The target is a DUF2507 domain-containing protein from Bacillales.

Target sequence: MTSNENKTVPVFGYDILRDYLLPTILGKHEKDVLYWAGKDLARQFPCMDIQLIISFFEDAGWGNLTLTEEEKDGYVFQLTNDVELLKITERSFRIEAGFIAQQIQAINGCLTECYDEKFEKQQRITFTVKWDRKEKME

Starting nanobody (VHH), numbered sequentially along the chain: QWQLVESGGGLVQAGGSLRLSCTASGFTVSKRMMGWYRQTAGNEREWVAFINRLGETYYADSVKGRFTISRDNAKNTVYLQMNSLKPEDTAVYYCATNEEDRPNRLSWGQGTPVTVSS

Folding the sequences together gives this model.
Amino acid sequence: MTSNENKTVPVFGYDILRDYLLPTILGKHEKDVLYWAGKDLARQFPCMDIQLIISFFEDAGWGNLTLTEEEKDGYVFQLTNDVELLKITERSFRIEAGFIAQQIQAINGCLTECYDEKFEKQQRITFTVKWDRKEKME
Amino acid sequence: QWQLVESGGGLVQAGGSLRLSCTASGFTVSKRMMGWYRQTAGNEREWVAFINRLGETYYADSVKGRFTISRDNAKNTVYLQMNSLKPEDTAVYYCATNEEDRPNRLSWGQGTPVTVSS
């Protein structure tokens, strides 16, 4: 959770790490490694409910996350950013997908996956979360 | 019909311990997320700890190392062991669960008050 101290860094520094360094280091493995890294991050910052997940996105500078659909075995979230354009073309959002998947999986204890889909013209990312109520975690 | 019944709250001096209990009827605690929230006057309820169906436990930073959530499946009961209590832990403590098919919807009991005196 965010501390009481208000510390900032230039967005360019974050962009360097996120959009240049990570892809260079991870290469062809970027998407899979980022998905698993997002899950590990979720274990370090547990979010017991959807509102805490949304708040984490804001605190981490990941954007404005909204729950738009509730399905029997899933959720659909939309990600937008009110301050600046999402870097949809260059950036993998698998960190965010893995974070969401792990948080929901921890809450319900069911095998959960999250898929991301980019909508560049709309400046939106859709995260589709699905779990299997009959398939328990081992 | 199901319900959650909290117990174990009370008055305790700083540095002391309490064990809260939450007994469920009408459903099996090991098949749902069970957790504890707390609320101070004038504030929203805040998450404290939870245990999921797999027995994995999670804690808010403010209570890590001091509080332990556990589950007794034979008694259909969840516990919150609170050690090294501080005046800041004074609150009404609520046991909570989510609906199995709607994990974003919480249900909870009436709460049990805890007062930690200095």

All structures and binding outcomes are predictions from modelled interfaces, not measurements.

The R53D variant of the binder is predicted to lose much of its affinity. In the starting sequence, Arg53 of CDR2 hydrogen-bonds to the backbone of target Asn108 and rests against Gly109, while the variant has no reliable pose. Aspartate might seem a better neighbour for the target's Lys136, but it is short and cannot donate a side-chain hydrogen bond, which probably matters more.

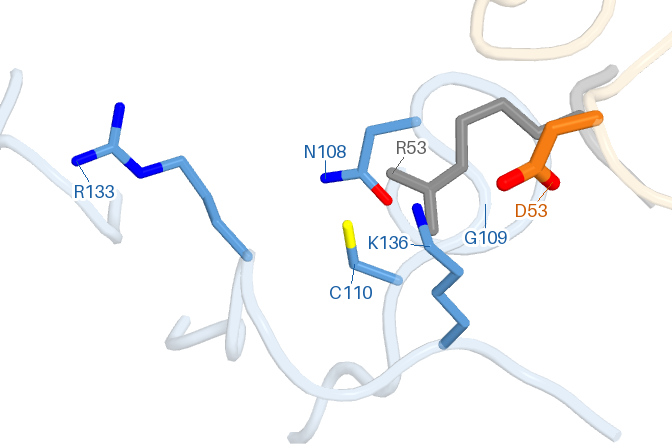
R53D laid onto the parent pose near target Asn108, Gly109 and Lys136, with the old side chain in gray, the new in orange and target residues in blue. Here and below, any dashes link polar atoms that lie close in one sampled model; the text counts only contacts that most of the models share.

The predicted binding of the M33I, R53D, N104R design falls far below that of the parent sequence. Met33 in CDR1 had packed against target Met48, and Asn104 in CDR3 had touched target Ile50 and hydrogen-bonded to Glu70 and Tyr75. No dependable complex emerges, and since R53D is already damaging alone, the other edits cannot be judged.

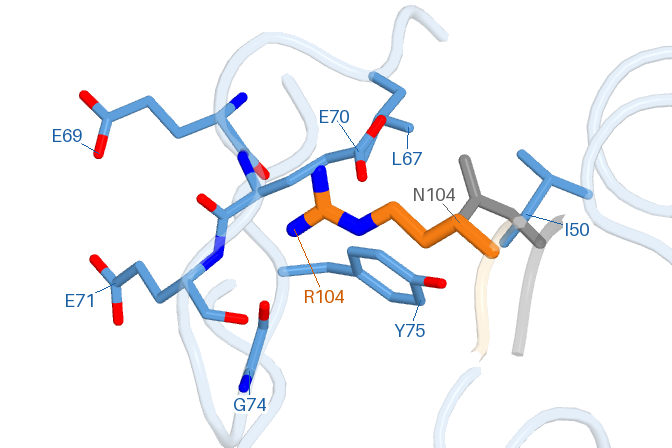
N104R laid onto the parent pose, with target Ile50, Glu70 and Tyr75.

The binder with Y58W is predicted to be a much stronger hit, and it becomes the parent sequence. Tyr58 in CDR2 lay against target Pro46 and Ala106; tryptophan keeps Pro46 and adds a hydrogen bond to the backbone of target Arg43. The pose shifts, bringing binder Phe50 onto target Pro46 and Leu52, while binder Arg53 replaces Asn52 in bonding to the backbone of target Ala106. The gain may reflect this resettling as well as the larger ring.

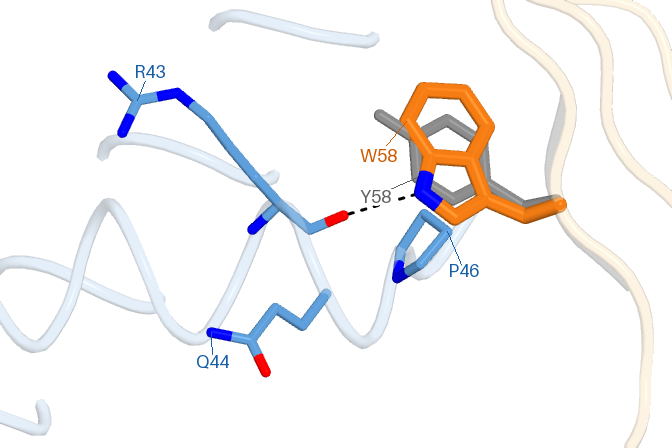
Y58W, with the old binder laid onto the new pose beside target Arg43, Gln44 and Pro46.

The R105F variant of this new parent sequence loses predicted affinity heavily. Arg105 in CDR3 formed a salt bridge with target Glu70, which a neutral ring cannot supply. The variant cannot be placed with confidence, so the lost charge pair is a plausible explanation for this sequence background only.

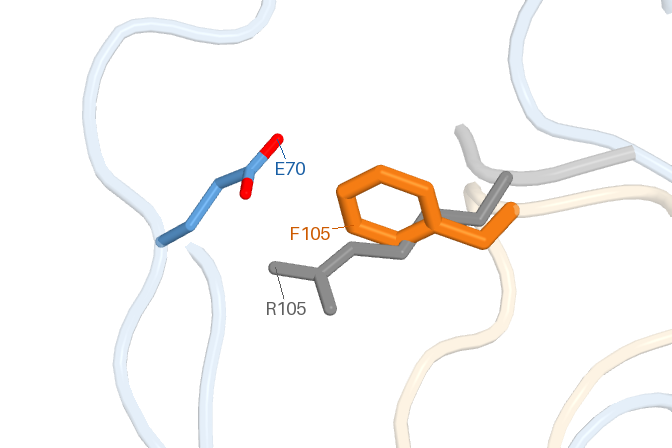
R105F beside target Glu70.

With D101L, N104K and L106R, all in CDR3, modelled binding greatly underperforms the parent sequence. There, Asp101 contacts target Ile107 and Asn108, Asn104 hydrogen-bonds to target Glu70 and Tyr75, and Leu106 lies against target Met48 and Asp49. The design finds no settled pose. Long cationic side chains may fit this partly nonpolar surface poorly, though no single edit can be blamed.

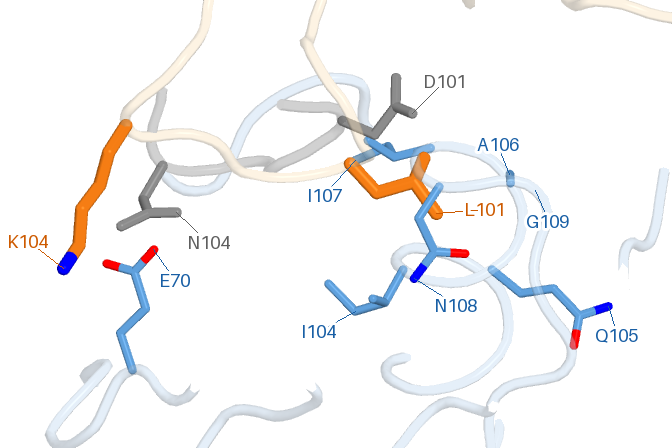
D101L and N104K laid onto the parent pose, with target Glu70, Ile107 and Asn108.

The binder with F50V is computed to be a far weaker hit than the parent sequence. Phe50 in CDR2 spans a hydrophobic patch made of target Pro46, Met48 and Leu52, and without it the placement is uncertain. Valine is nonpolar too, but is probably too short to cover the same surface.

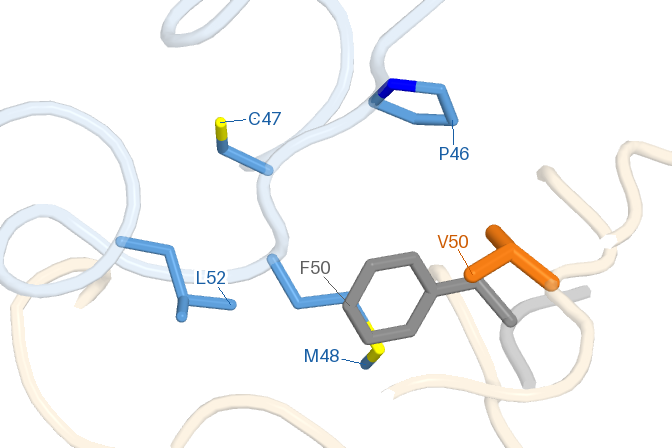
F50V with target Pro46, Met48 and Leu52.

The R105K variant is expected to lose a great deal of affinity. Lysine retains the positive charge, yet forms neither arginine's salt bridge with target Glu70 nor any other lasting contact. Binder Arg102 also loses its packing against target Glu70 and its hydrogen bonds to the backbone of Glu71 and Lys72. Charge alone is apparently insufficient, and arginine's broad, flat end may help to organize the loop.

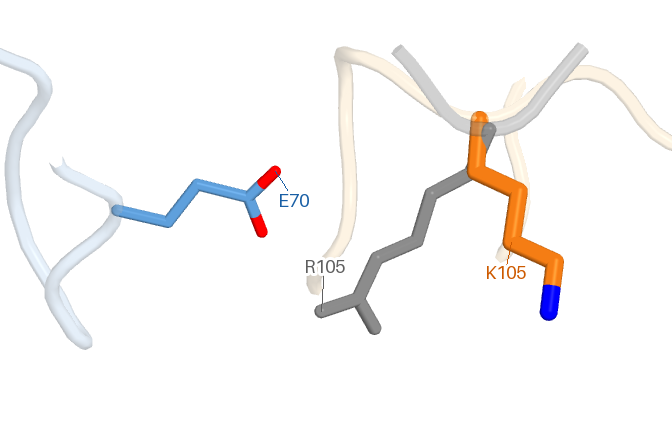
R105K beside target Glu70.

The R32Y, R102P, L106I design binds far less well than the parent sequence in the prediction. Arg32 in CDR1 had no persistent contact, whereas Leu106 touched target Met48 and Asp49, and Arg102 paired with target Glu70 while lying along Tyr75 and Trp131. Proline removes that charge and restricts the backbone, making it a reasonable suspect, but the edits are not separated and the pose is unresolved.

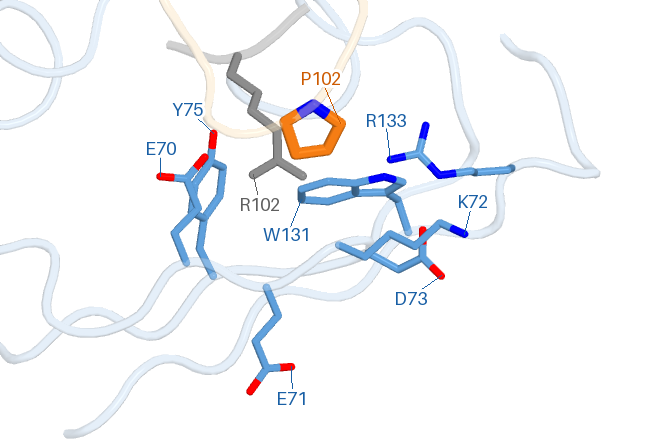
R102P laid onto the parent pose, with target Glu70, Tyr75 and Trp131.

The binder with L54I, D101T and P103I is also a much weaker predicted hit. Leu54 in CDR2 had no stable partner, and Asp101 met target Ile107 and Asn108. Pro103 nestled among target Ile50, Tyr75, Ile104 and Ile107, with a main-chain hydrogen bond to Ile50. The variant has no trustworthy pose; one possibility is that isoleucine cannot reproduce the compact turn that proline sets.

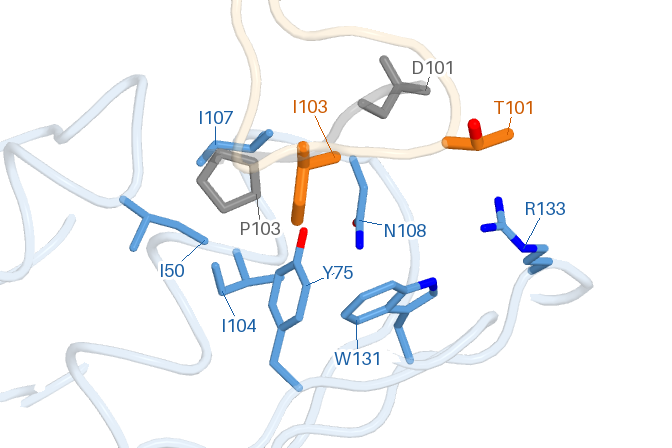
P103I and D101T with target Ile50, Tyr75, Ile107 and Asn108.

The L54D, W58R, D101R variant suffers a large loss of predicted affinity. It removes the indole that engaged target Arg43 and Pro46, reverses the charge beside target Ile107 and Asn108, and adds an acid to CDR2. With no credible complex to inspect, these effects cannot be disentangled.

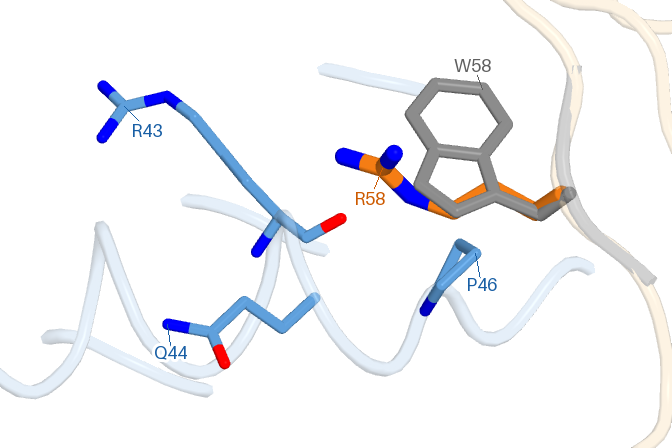
W58R laid onto the parent pose, with target Arg43, Gln44 and Pro46.

When W58R and D101R are combined with R102P instead, computed binding again trails the parent sequence by a wide margin. Besides giving up the ring on target Pro46, this design removes the Arg102 side chain that reached target Glu70, Glu71 and Lys72. Its position is poorly defined, perhaps because CDR2 and CDR3 are disturbed together.

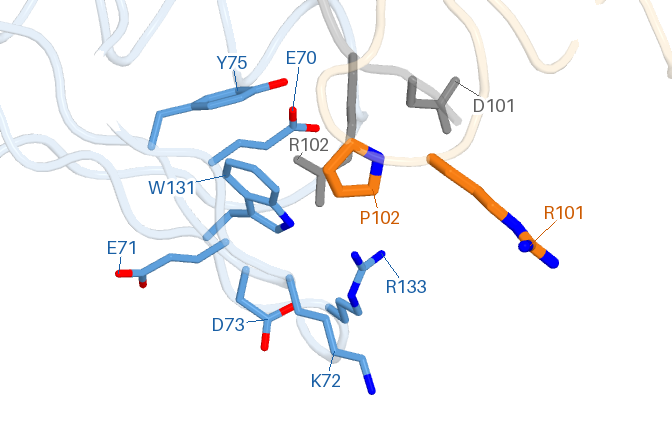
R102P and D101R laid onto the parent pose, with target Glu70, Trp131 and Arg133.

The binder with L54D alone is a weaker predicted hit than the parent sequence, though the drop is less severe. Neither leucine nor aspartate makes a steady target contact here, so local interactions do not explain the result. The effect may be indirect: binder Asn98 leaves target Met48, and binder Arg102 loses its packing on target Glu70 and its bond to the Glu71 backbone.

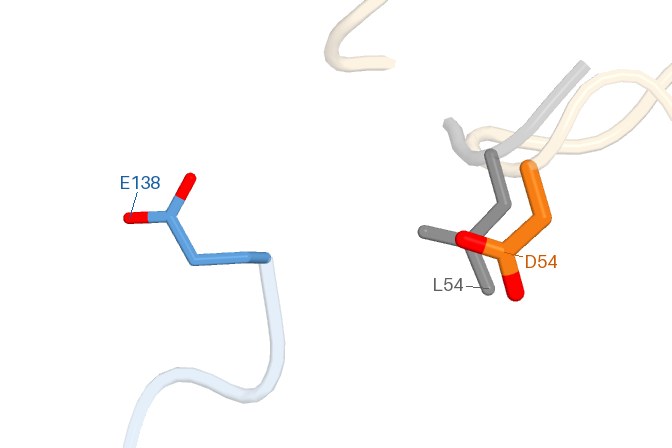
L54D with target Glu138.

The L54H, W58F, R102F variant is modelled to lose affinity sharply. Phenylalanine keeps position 58 aromatic but lacks the donor that tryptophan offered the backbone of target Arg43, and at position 102 it cannot pair with target Glu70. Either loss could contribute, as could the histidine, but there is no reliable pose to distinguish them.

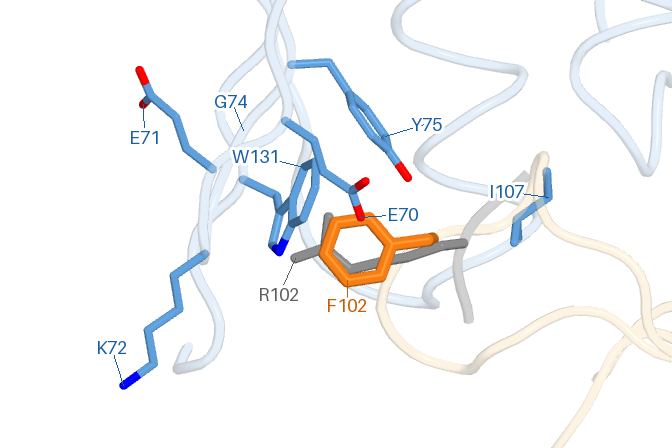
R102F laid onto the parent pose, with target Glu70, Tyr75 and Trp131.

The M34Y variant's predicted binding underperforms the parent sequence. Met34 in CDR1 only grazed target Met48, and tyrosine has no consistent contact. The pose shifts, with binder Phe50 leaving target Pro46 and Leu52 for Ile107, and binder Asn52 regaining its bond to target Ala106. The bulkier residue may act through the nanobody's own packing, partly reversing the rearrangement seen with Y58W.

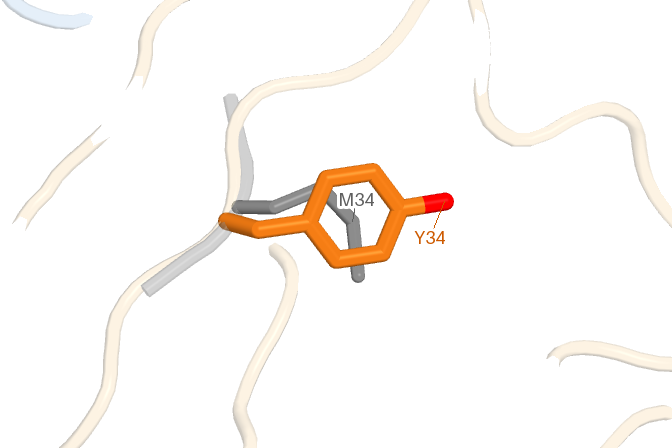
M34Y, with the old binder laid onto the new pose and no target residue near enough to draw.

The binder with N52T, D101N and P103V is predicted to be a far weaker hit. Asn52 has no regular contact in the parent sequence, while Asp101 and Pro103 both meet target Ile107, with the proline also against Ile50 and Tyr75. Despite modest changes in size, no convincing pose results. This again suggests a need for proline, although position 103 is not edited alone.

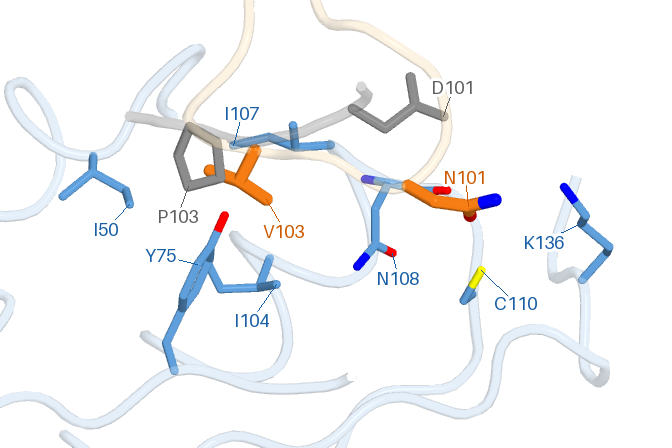
P103V and D101N with target Ile50, Tyr75, Ile107 and Asn108.

The W58Y, N104G, R105F variant gains greatly in predicted affinity, and all three edits pass into the parent sequence. In a shifted pose, Tyr58 returns to target Pro46 and Ala106. Gly104 gives up asparagine's bonds to target Glu70 and Tyr75 for a main-chain hydrogen bond with Ile50. Phe105 trades the salt bridge for packing against target Ile50, Leu67, Glu70 and Tyr75, the surface that binder Asn104 had occupied. Since R105F alone was strongly unfavourable, glycine plausibly supplies the room and flexibility that the ring needs, although a contribution from W58Y cannot be excluded.

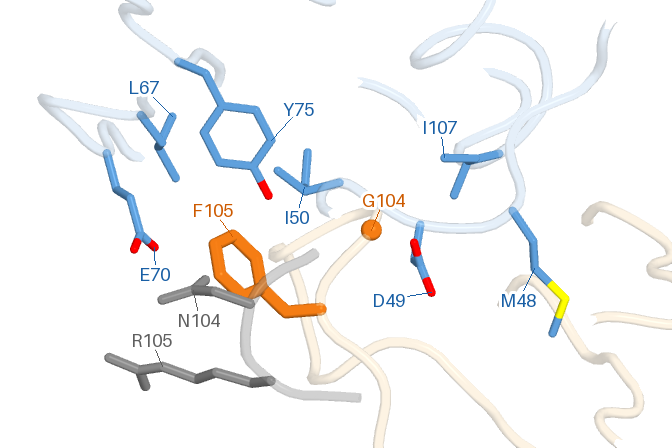
N104G and R105F, with the old binder laid onto the new pose beside target Ile50, Leu67, Glu70 and Tyr75.

The K31H variant's modelled binding parallels that of the parent sequence, and the edit is not carried forward. Neither lysine nor histidine at this CDR1 position holds a contact with the target, which is consistent with the lack of change.

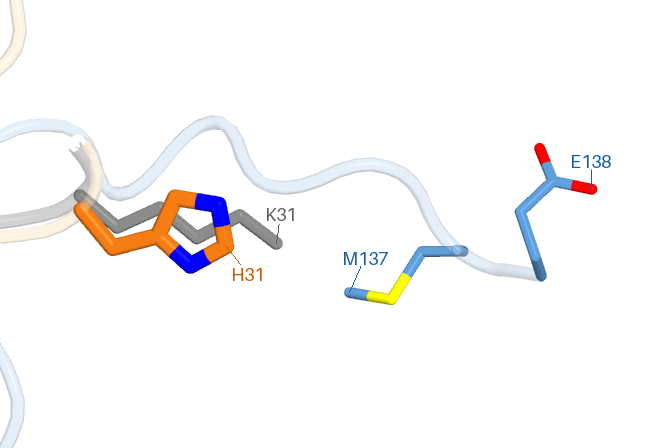
K31H with target Met137 and Glu138.

The binder with G35P, R53Y and Y58F is expected to be a much weaker hit than the parent sequence. Pro35 in CDR1 packs against target Met48, which glycine only brushed. Tyr53 still touches target Gly109 but loses arginine's hydrogen bonds to the backbone of Asn108, Gly109 and Glu135. Phe58 keeps target Pro46 but not Ala106, and binder Asn52 loses its bond to that alanine. The missing hydrogen bonds may outweigh the added packing, though the edits are not tested separately.

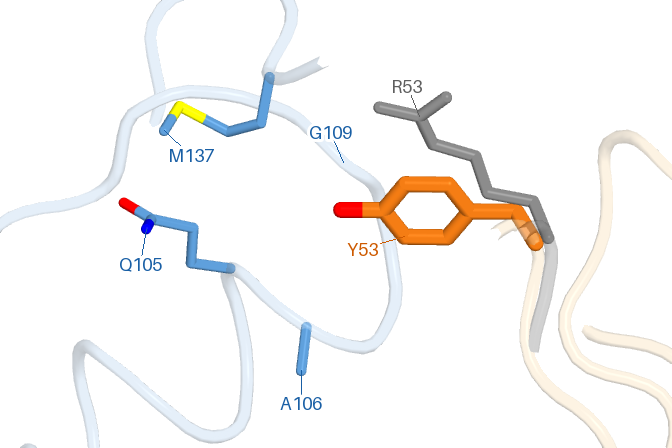
R53Y, with the old binder laid onto the new pose beside target Ala106, Gly109 and Met137.

The highest-ranked design is the W58Y, N104G, R105F variant. Because W58Y restores the original tyrosine, it differs from the start only by N104G and R105F, which together give far better predicted binding.

Final sequence: QWQLVESGGGLVQAGGSLRLSCTASGFTVSKRMMGWYRQTAGNEREWVAFINRLGETYYADSVKGRFTISRDNAKNTVYLQMNSLKPEDTAVYYCATNEEDRPGFLSWGQGTPVTVSS

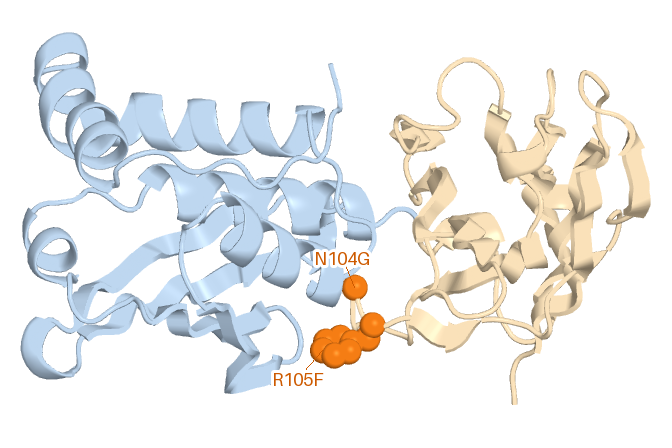
The whole final complex, with the target in pale blue, the binder in pale orange and the positions changed by N104G and R105F as orange spheres.

The predictions favour a binder whose CDR3 fits closely against the target's nonpolar surface around Ile50 and Tyr75. Binder Pro103 packs among target Tyr75, Ile104, Ile107 and Trp131, Gly104 bonds main chain to main chain with target Ile50, and Phe105 covers target Ile50, Leu67 and Tyr75. Complementary charges border this core, with binder Asp101 paired to target Arg133 and binder Arg102 to target Glu70.

The target's patch around Pro46 and Met48 is best served by large hydrophobic or aromatic side chains: binder Met33, Phe50 and Tyr58, together with framework Tyr37 and Trp47. Tryptophan at position 58 is preferred with the original CDR3 but is untested with the final one. Binder Asn52 and Arg53 supply hydrogen bonds to the target backbone around Ala106 to Gly109, and position 53 appears to need a long donor.

The predictions argue against an acid at binder position 53 or 54, a small side chain at 50 and tyrosine at 34. Replacing Asp101, Arg102 or Pro103 is also disfavoured, although that evidence comes only from combined edits. Position 105 depends on its context: arginine ranks far above lysine or phenylalanine beside Asn104, whereas the best predicted interface pairs phenylalanine with Gly104.